# Mutating a nanobody against a DUF86 protein

A methionine on a helix of the target, a DUF86 domain-containing protein from Anaerolineae, lay where all three binding loops of a 118-residue nanobody met. The structures and outcomes described here were predicted by a model, and none was verified by experiment.

Target sequence: MRSEAQYLIDMVEAADAVARFLDGIERDAFLQDELRQSAVIQKIGVIGEAAGKISPELRGRYPDVSWSKIVGMRNLLVHGYFSIKETIVWTTATQSVPQLRTRISKILVQEFGIKL

Starting nanobody: QVQLVETGGGLVQAGGSLRLSCATSGFISDFDVPGWYRQAPGKERELVASILPFGALAYADSVKGRFTISRDNAKNTISLEMNSLKPDDTAVYYCNIEGITRGGEDNWGQGTQVTVSS

A model of the two together, with the target as the first chain:
Amino acid sequence: MRSEAQYLIDMVEAADAVARFLDGIERDAFLQDELRQSAVIQKIGVIGEAAGKISPELRGRYPDVSWSKIVGMRNLLVHGYFSIKETIVWTTATQSVPQLRTRISKILVQEFGIKL
Amino acid sequence: QVQLVETGGGLVQAGGSLRLSCATSGFISDFDVPGWYRQAPGKERELVASILPFGALAYADSVKGRFTISRDNAKNTISLEMNSLKPDDTAVYYCNIEGITRGGEDNWGQGTQVTVSS
């Protein structure tokens, strides 16, 4: 059984992978790059799946995180990346994911004393 | 198709406040991207504020700290609180919802005029 701390770590590591995949990449280049889009989408799905494994109790202590929307994003991605507008993938990856990464890393410190 | 109606525009003195409201005719998914845009005469339409996936908020640098975007799902509205208004904020303001999936059309309202006098 994977620990609650490990699910939070999974979210941070997936967010860091997104940052690596986009390092040095301009928006217009991303919009034309199906391989990179697919890789980013897969990592956003990992974030949502891991978020869904976090207990309601822990989630309830951090209501400023939009847990249900994060989990719901993974559910939408079940239909595959070709249904999702790549511009929204870009916005999620470059704006929403880094903000989430920062918040989840603080939760890891607060709940488990883990610093990444 | 979701229809959008903007209200709340008007004439206001510099330093004043206005609240714009966008009534929607139906449900907006948590993954759609609602936004407020504006267009001054002779200029291109520009993003003012939007609500991004996971609840992140985006603002144009020129309005950051002065404007606040919010949504009320119970009332099917998207709002823009505008404080400390400047003459440069004078424009027609438009509500827009960008759907998350291909095949949906972007929805625009008719716009509401905001005029800020000195």
């Amino acid at each position: 059984m994977r620990s609650e701390a490990q699910y939070l770590i999974d979210m941070v590591e997936a967010a860091d992978a997104v940052a690596r995949f986009l390092d040095g990449i301009e928006r217009d280049a991303f919009l034309q790059d199906e391989l990179r889009q697919s890789a980013v989408i897969q990592k956003i799905g990992v974030i949502g799946e891991a978020a869904g494994k976090i207990s309601p109790e822990l989630r309830g202590r951090y209501p400023d995180v939009s847990w249900s929307k994060i989990v719901g994003m993974r559910n939408l991605l079940v239909h595959g990346y070709f249904s999702i507008k790549e511009t929204i993938v870009w916005t999620t990856a470059t704006q929403s994911v880094p903000q989430l990464r920062t918040r989840i890393s603080k939760i890891l410190v607060q709940e488990f004393g883990i610093k990444l | 198709q979701v229809q959008l109606v903007e209200t709340g525009g008007g004439l206001v003195q510099a330093g004043g406040s206005l609240r714009l409201s966008c009534a929607t005719s139906g449900f907006i998914s948590d993954f759609d991207v609602p936004g407020w845009y504006r267009q001054a005469p002779g200029k291109e339409r520009e993003l003012v504020a939007s609500i991004l996936p996971f609840g992140a908020l985006a603002y144009a640098d020129s309005v950051k700290g002065r404007f606040t975007i919010s949504r009320d799902n119970a009332k099917n509205t998207i709002s823009l609180e505008m404080n400390s208004l400047k003459p440069d904020d004078t424009a027609v303001y438009y509500c827009n919802i960008e759907g998350i999936t291909r095949g949906g059309e972007d929805n625009w309202g008719q716009g509401t005029q905001v005029t800020v006098s000195s």

Residues are numbered sequentially along each chain, without an antibody numbering scheme. That methionine, target M73, touched binder F31 in CDR1, P53 and F54 in CDR2, and I100 in CDR3. Each step mutated the working design, meaning the best binder found so far.

1. The F54→V variant was predicted to bind the target far worse than the starting design. In CDR2, F54 had nestled among target K69, I70, M73, T92, S96 and L100, with a backbone hydrogen bond to S66. With valine, the nanobody could not be placed reliably, perhaps because a short, branched side chain could not fill this largely nonpolar pocket. F54 stayed.

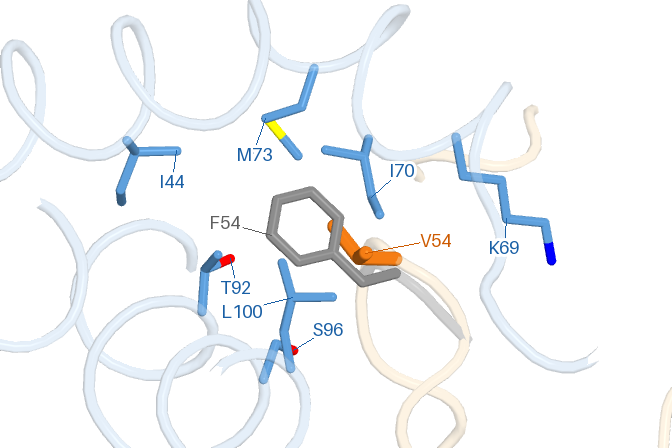
F54→V near target I70, M73 and L100, with the old side chain gray, the new one orange and target residues blue. These views use one predicted model apiece and draw its polar contacts as dashes; a bond that most other predictions lack is treated as absent in the text.

2. In the F31→V, G55→H, D106→V variant, predicted binding was weaker than in the working design. V31 kept target L76 but lost K69, G72 and M73. In CDR3, V106 gave up a salt bridge to target K85, and binder V33 also left target I88. A new hydrogen bond from H55 to target K69 apparently could not compensate, and the set was dropped.

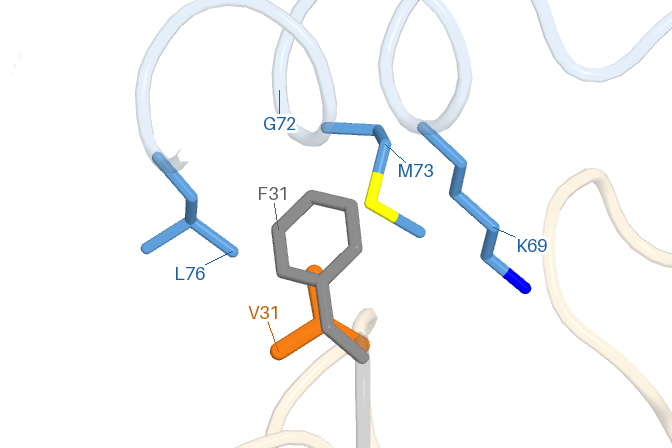
F31→V beside target K69, G72, M73 and L76.

3. The P53→S, G55→F, R102→G variant's modelled binding fell far short of the working design's, and it was discarded. P53 had rested against target M73 and T92, while G55 grazed S66 and K69. In CDR3, R102 had hydrogen-bonded to target F82 and S83 and paired with E86. No dependable complex emerged, so the blame could not be divided.

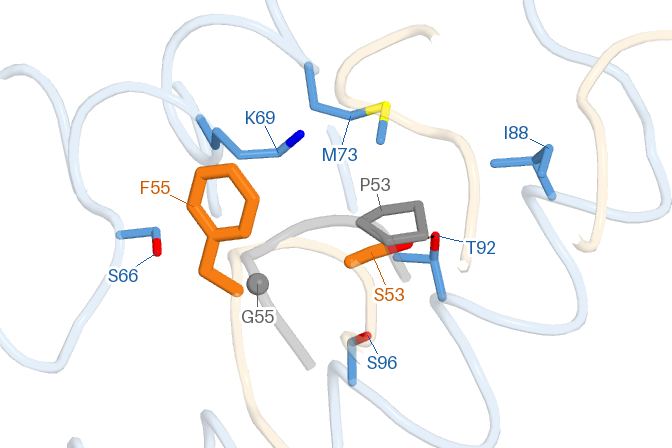
P53→S and G55→F with target S66, K69, M73 and T92.

4. With V33→F, F54→D and A56→T, predicted binding got far worse, and the set was rejected. V33 had touched target I88, and A56 target S96. The new arrangement was uncertain. Burying a charged aspartate in F54's greasy pocket was a plausible cost, although either of the enlarged side chains might also have crowded the interface.

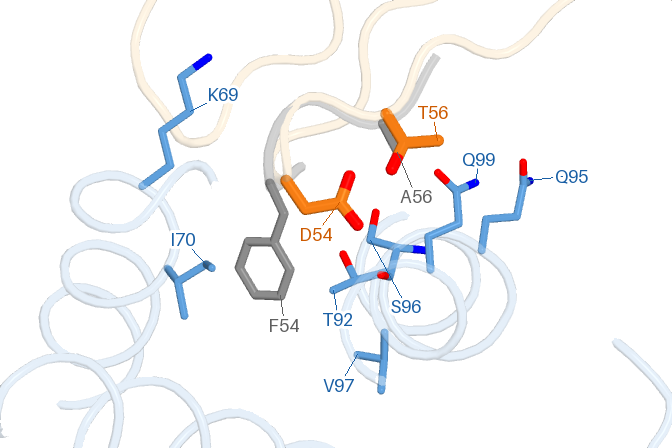
F54→D and A56→T, laid onto the earlier design's pose, near target I70, T92 and S96.

5. The D30→E variant was expected to bind about as well as the working design. Both acids lay against target K69 from CDR1, so the extra methylene seemed to offer nothing new while preserving the charge. D30 was retained.

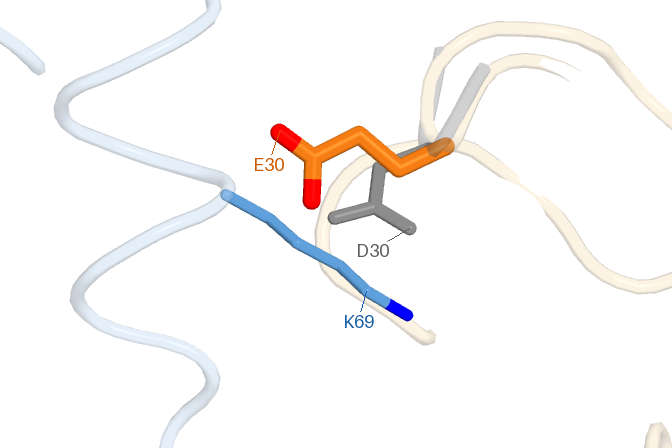
D30→E beside target K69.

6. In the L52→Q variant, the computed bond with the target was weaker than in the working design. This CDR2 leucine had leaned on target T91 and Q95. Glutamine hydrogen-bonded to T91 but lost Q95, and binder P53 slipped off target T92. A polar group must shed water to form such a bond, so the gain may not have repaid the lost packing. L52 stayed.

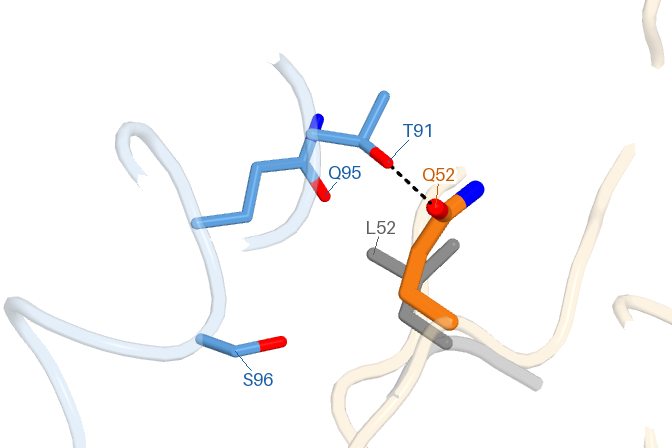
L52→Q with target T91, Q95 and S96.

7. The F54→L variant's predicted binding outperformed the working design's. Leucine held on to target I70, M73, T92 and S96 while giving up S66, K69 and L100, and the backbone of binder L57 gained a hydrogen bond to target Q99. Longer than valine, leucine may have reached into the pocket while letting CDR2 settle differently. This became the working design.

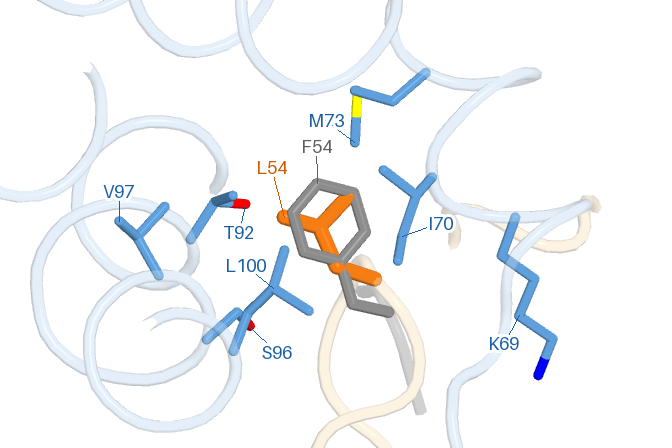
F54→L among target I70, M73, T92 and S96.

8. When it came to F31→N, L54→N and I100→K, expected binding got far worse. The original side chains had together covered target I70, M73, L76, I84 and I88, and their replacements gave no trustworthy placement. Polar or charged groups probably suited that hydrophobic surface poorly, though no single mutation was isolated. None was kept.

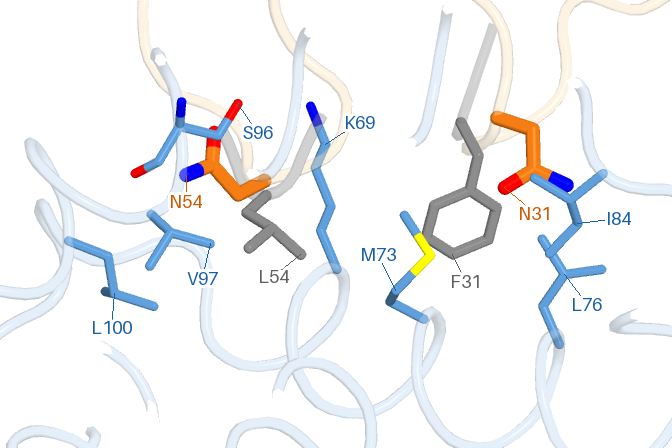
L54→N and F31→N, laid onto the earlier design's pose, near target M73, L76 and S96.

9. The V33→P variant was predicted to bind far worse than the working design and was set aside. Proline touched target I88 as valine had, but over in CDR2, A56 lost target S96 and L57 lost its bond to target Q99. The local contact did not explain the drop; proline may have shifted how this particular design sat.

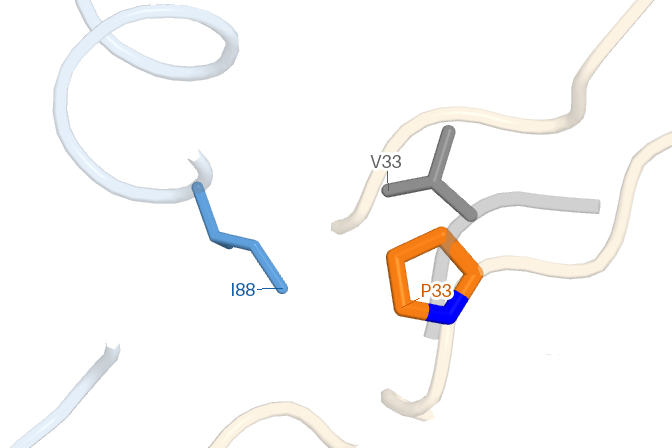
V33→P beside target I88.

10. In the E98→L variant, predicted binding was far weaker than in the working design. This CDR3 glutamate had hydrogen-bonded to target T87 and rested on I88. Leucine's side chain cannot make that bond, and no convincing complex formed, suggesting that nonpolar contact alone was insufficient here. E98 remained.

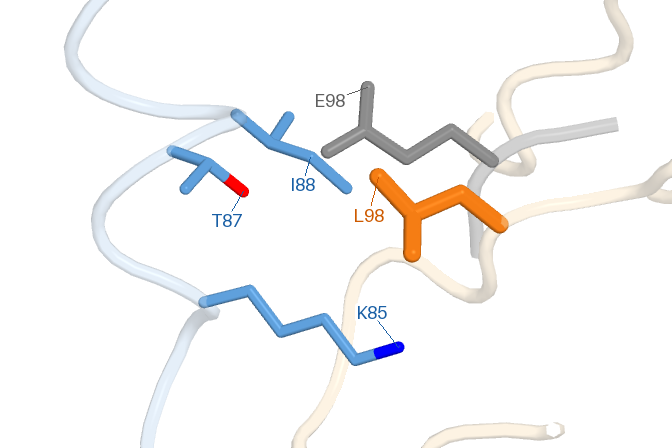
E98→L with target K85, T87 and I88.

11. The L54→M, A56→R, G99→N variant's modelled binding greatly underperformed the working design's. L54 had occupied the pocket, A56 had sat against target S96, and G99's backbone had bonded to target K85. Arginine might have been too bulky in alanine's place, but without a reliable structure the cause stayed open. The set was dropped.

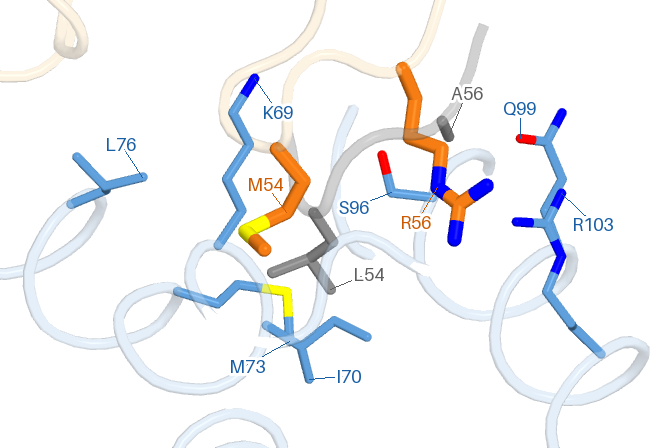
L54→M and A56→R near target I70, M73, S96 and Q99.

12. With T101→Y, predicted binding got better. In CDR3, threonine had only brushed target S83, I84 and K85, whereas tyrosine lay firmly against S83 and I84. Its broad ring probably covered surface that the smaller side chain could hardly reach. Y101 joined the working design.

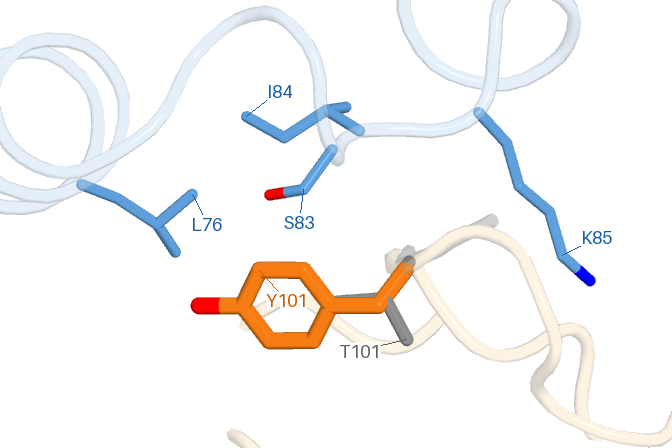
T101→Y beside target S83, I84 and K85.

13. The F31→Y, G55→D, G99→R variant was predicted to bind better than the working design. Y31 preserved the ring's packing and added hydrogen bonds to the backbone of target K69 and M73. Where glycine had made little contact, D55 hydrogen-bonded to target S66 and formed a salt bridge with K69. R99 simply kept the backbone bond to target K85. Binder P53 lost target M73 and binder L54 lost target T92, but the new polar pairings plausibly outweighed this. All three mutations were carried forward, their separate shares unknown.

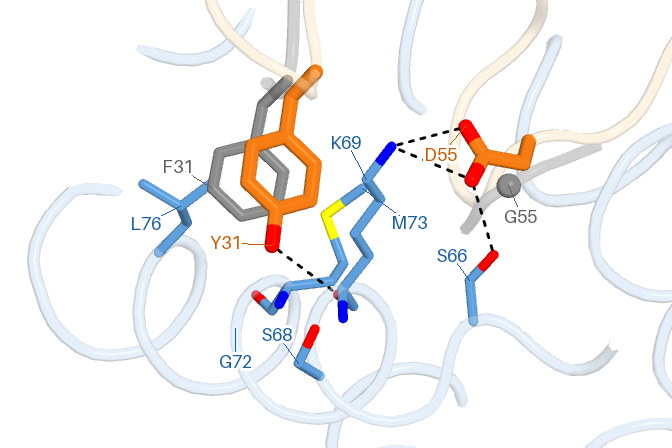
F31→Y and G55→D with target S66, K69, M73 and L76.

14. In the V33→P, P53→V, L54→F variant, computed binding was about as strong as in the working design, which stayed unchanged. P33 still touched target I88, V53 added target M73, and F54 regained target S66, K69 and L100 while losing S96. Proline at 33 had been costly in step 9, so its effect apparently depended on the surrounding sequence.

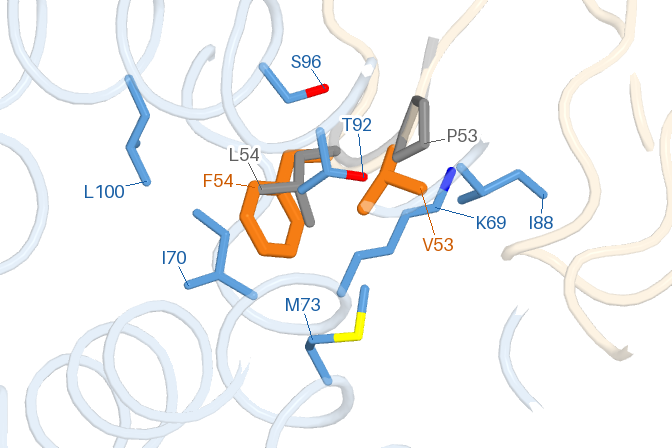
L54→F and P53→V near target I70, M73, T92 and L100.

15. The D55→E, E98→S, D106→Q variant's predicted binding lagged far behind the working design's. E55 kept the salt bridge to target K69 but lost the hydrogen bond to S66. S98 lost target T87 and scarcely reached I88, while Q106 let go of target K85. The losses echoed steps 2 and 10, suggesting that these acids mattered, and the set was rejected.

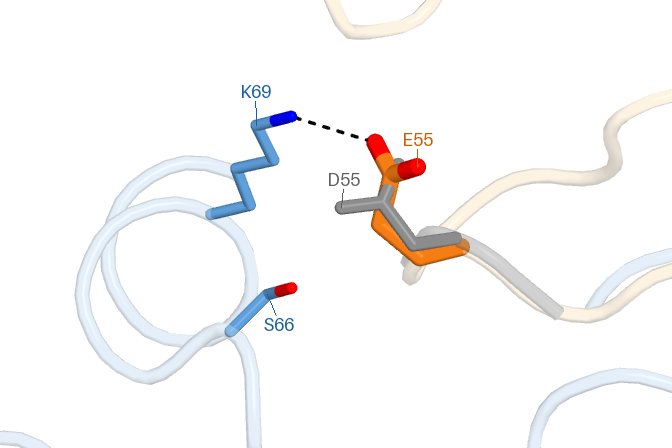
D55→E beside target S66 and K69.

16. As for L54→F alone, expected binding stayed about where it was. Phenylalanine kept target I70 and M73, traded S96 for K69 and T92, and restored the backbone bond to S66. Leucine's advantage from step 7 had faded, possibly because its neighbour was now D55. L54 remained in the working design.

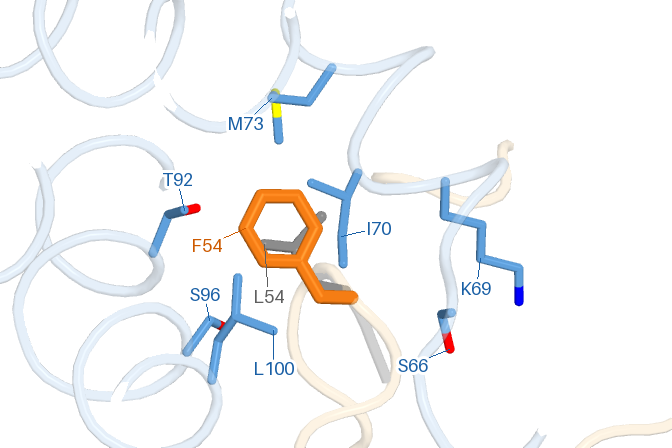
L54→F among target S66, K69, I70, M73 and T92.

17. The P34→M, P53→V, L54→F variant was expected to bind better, and it became the working design. M34, in CDR1, made no lasting target contact, just like the proline before it. V53 retained target T92 and the backbone bond to S96, and F54 again reached target S66 and K69. Binder Y101 gained target L76, while D55 stopped pressing against target S66. Since L54→F alone had been neutral, replacing one or both prolines may have let the loops relax; the contacts offered no clear explanation.

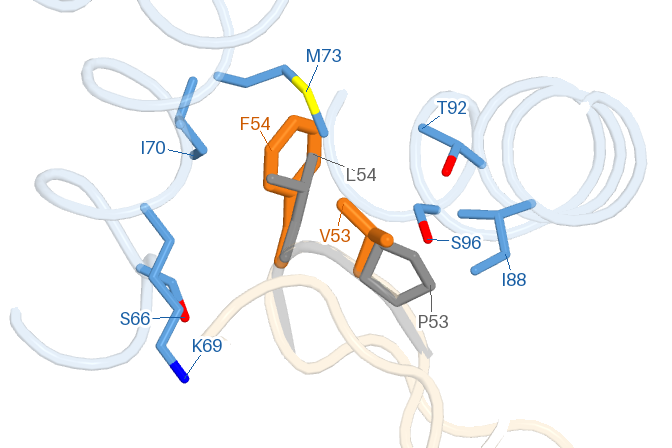
L54→F and P53→V with target S66, M73, T92 and S96.

18. In the L52→I, R99→K, I100→R variant, predicted binding was far weaker than in the working design. I52 kept leucine's contacts, but K99 lost the backbone bond to target K85, and R100 lost target I84 and I88. Binder Y101 also left target L76 and I84, and R102 lost its bond to target F82. A charge on this hydrophobic patch may have unsettled CDR3, despite a new salt bridge from binder E98 to target K85. The set was discarded.

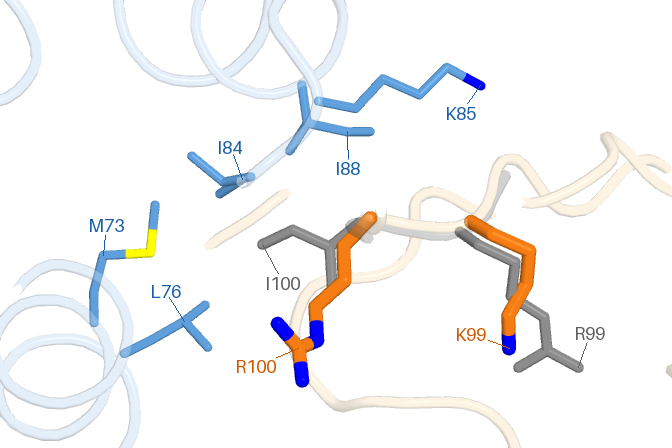
I100→R and R99→K near target L76, I84, K85 and I88.

19. The V53→T, F54→Y, R102→I variant's modelled binding greatly underperformed the working design's, and it was not kept. No credible placement was found. The CDR2 mutations added hydroxyls where nonpolar side chains had met target I70, M73 and T92, while isoleucine could not reproduce R102's salt bridge to target E86. Any of these could have contributed.

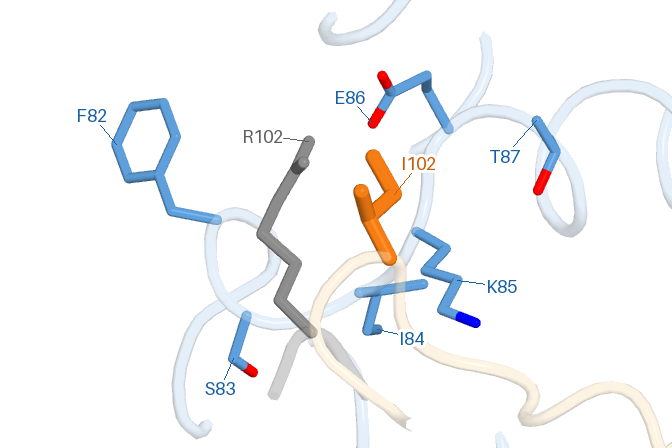
R102→I, laid onto the earlier design's pose, near target F82, S83 and E86.

The best design overall came from step 17 and was predicted to bind far better than the start. It carried F31→Y, P34→M, P53→V, G55→D, G99→R and T101→Y, with position 54 back at phenylalanine. Its interface was modelled confidently, although binder framework residue R71 sat near the like charge of target K69.

Final nanobody: QVQLVETGGGLVQAGGSLRLSCATSGFISDYDVMGWYRQAPGKERELVASILVFDALAYADSVKGRFTISRDNAKNTISLEMNSLKPDDTAVYYCNIERIYRGGEDNWGQGTQVTVSS

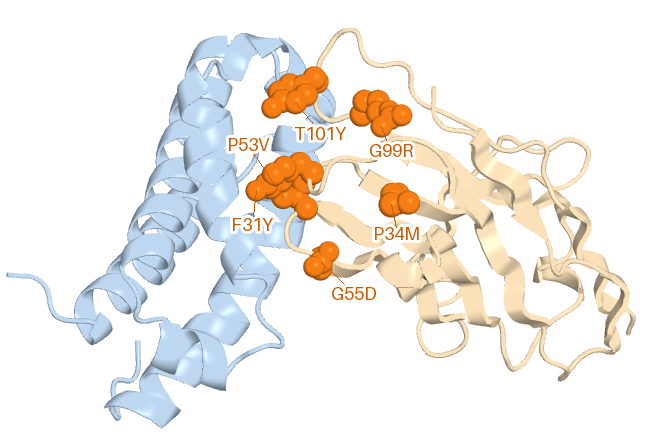
The whole final complex, with the target pale blue, the binder pale orange and side chains that differ from the start as orange spheres.

Against this target, the predictions favored a hydrophobic centre. That meant leucine or phenylalanine at binder position 54 against target I70 and M73, an aromatic ring at 31 over target M73 and L76, and leucine at 52 on target T91 and Q95. In CDR3, they favored I100 against target L76, I84 and I88, with tyrosine beside it at 101.

Around that centre they favored matched polar partners: binder D55 with target S66 and K69, E98 with target T87, R102 with target E86, and D106 with target K85, along with backbone bonds from CDR3 to target S83 and K85. Of these charged residues, only E98 was tested alone.

The predictions argued against valine at binder position 54, glutamine at 52 and leucine at 98. On the weaker evidence of combined mutations, they also discouraged polar or charged side chains at 54 and 100. Proline at 33 was risky, and its changing effect, like that of leucine at 54, showed why a mutation needed judging again once the rest of the binder had changed.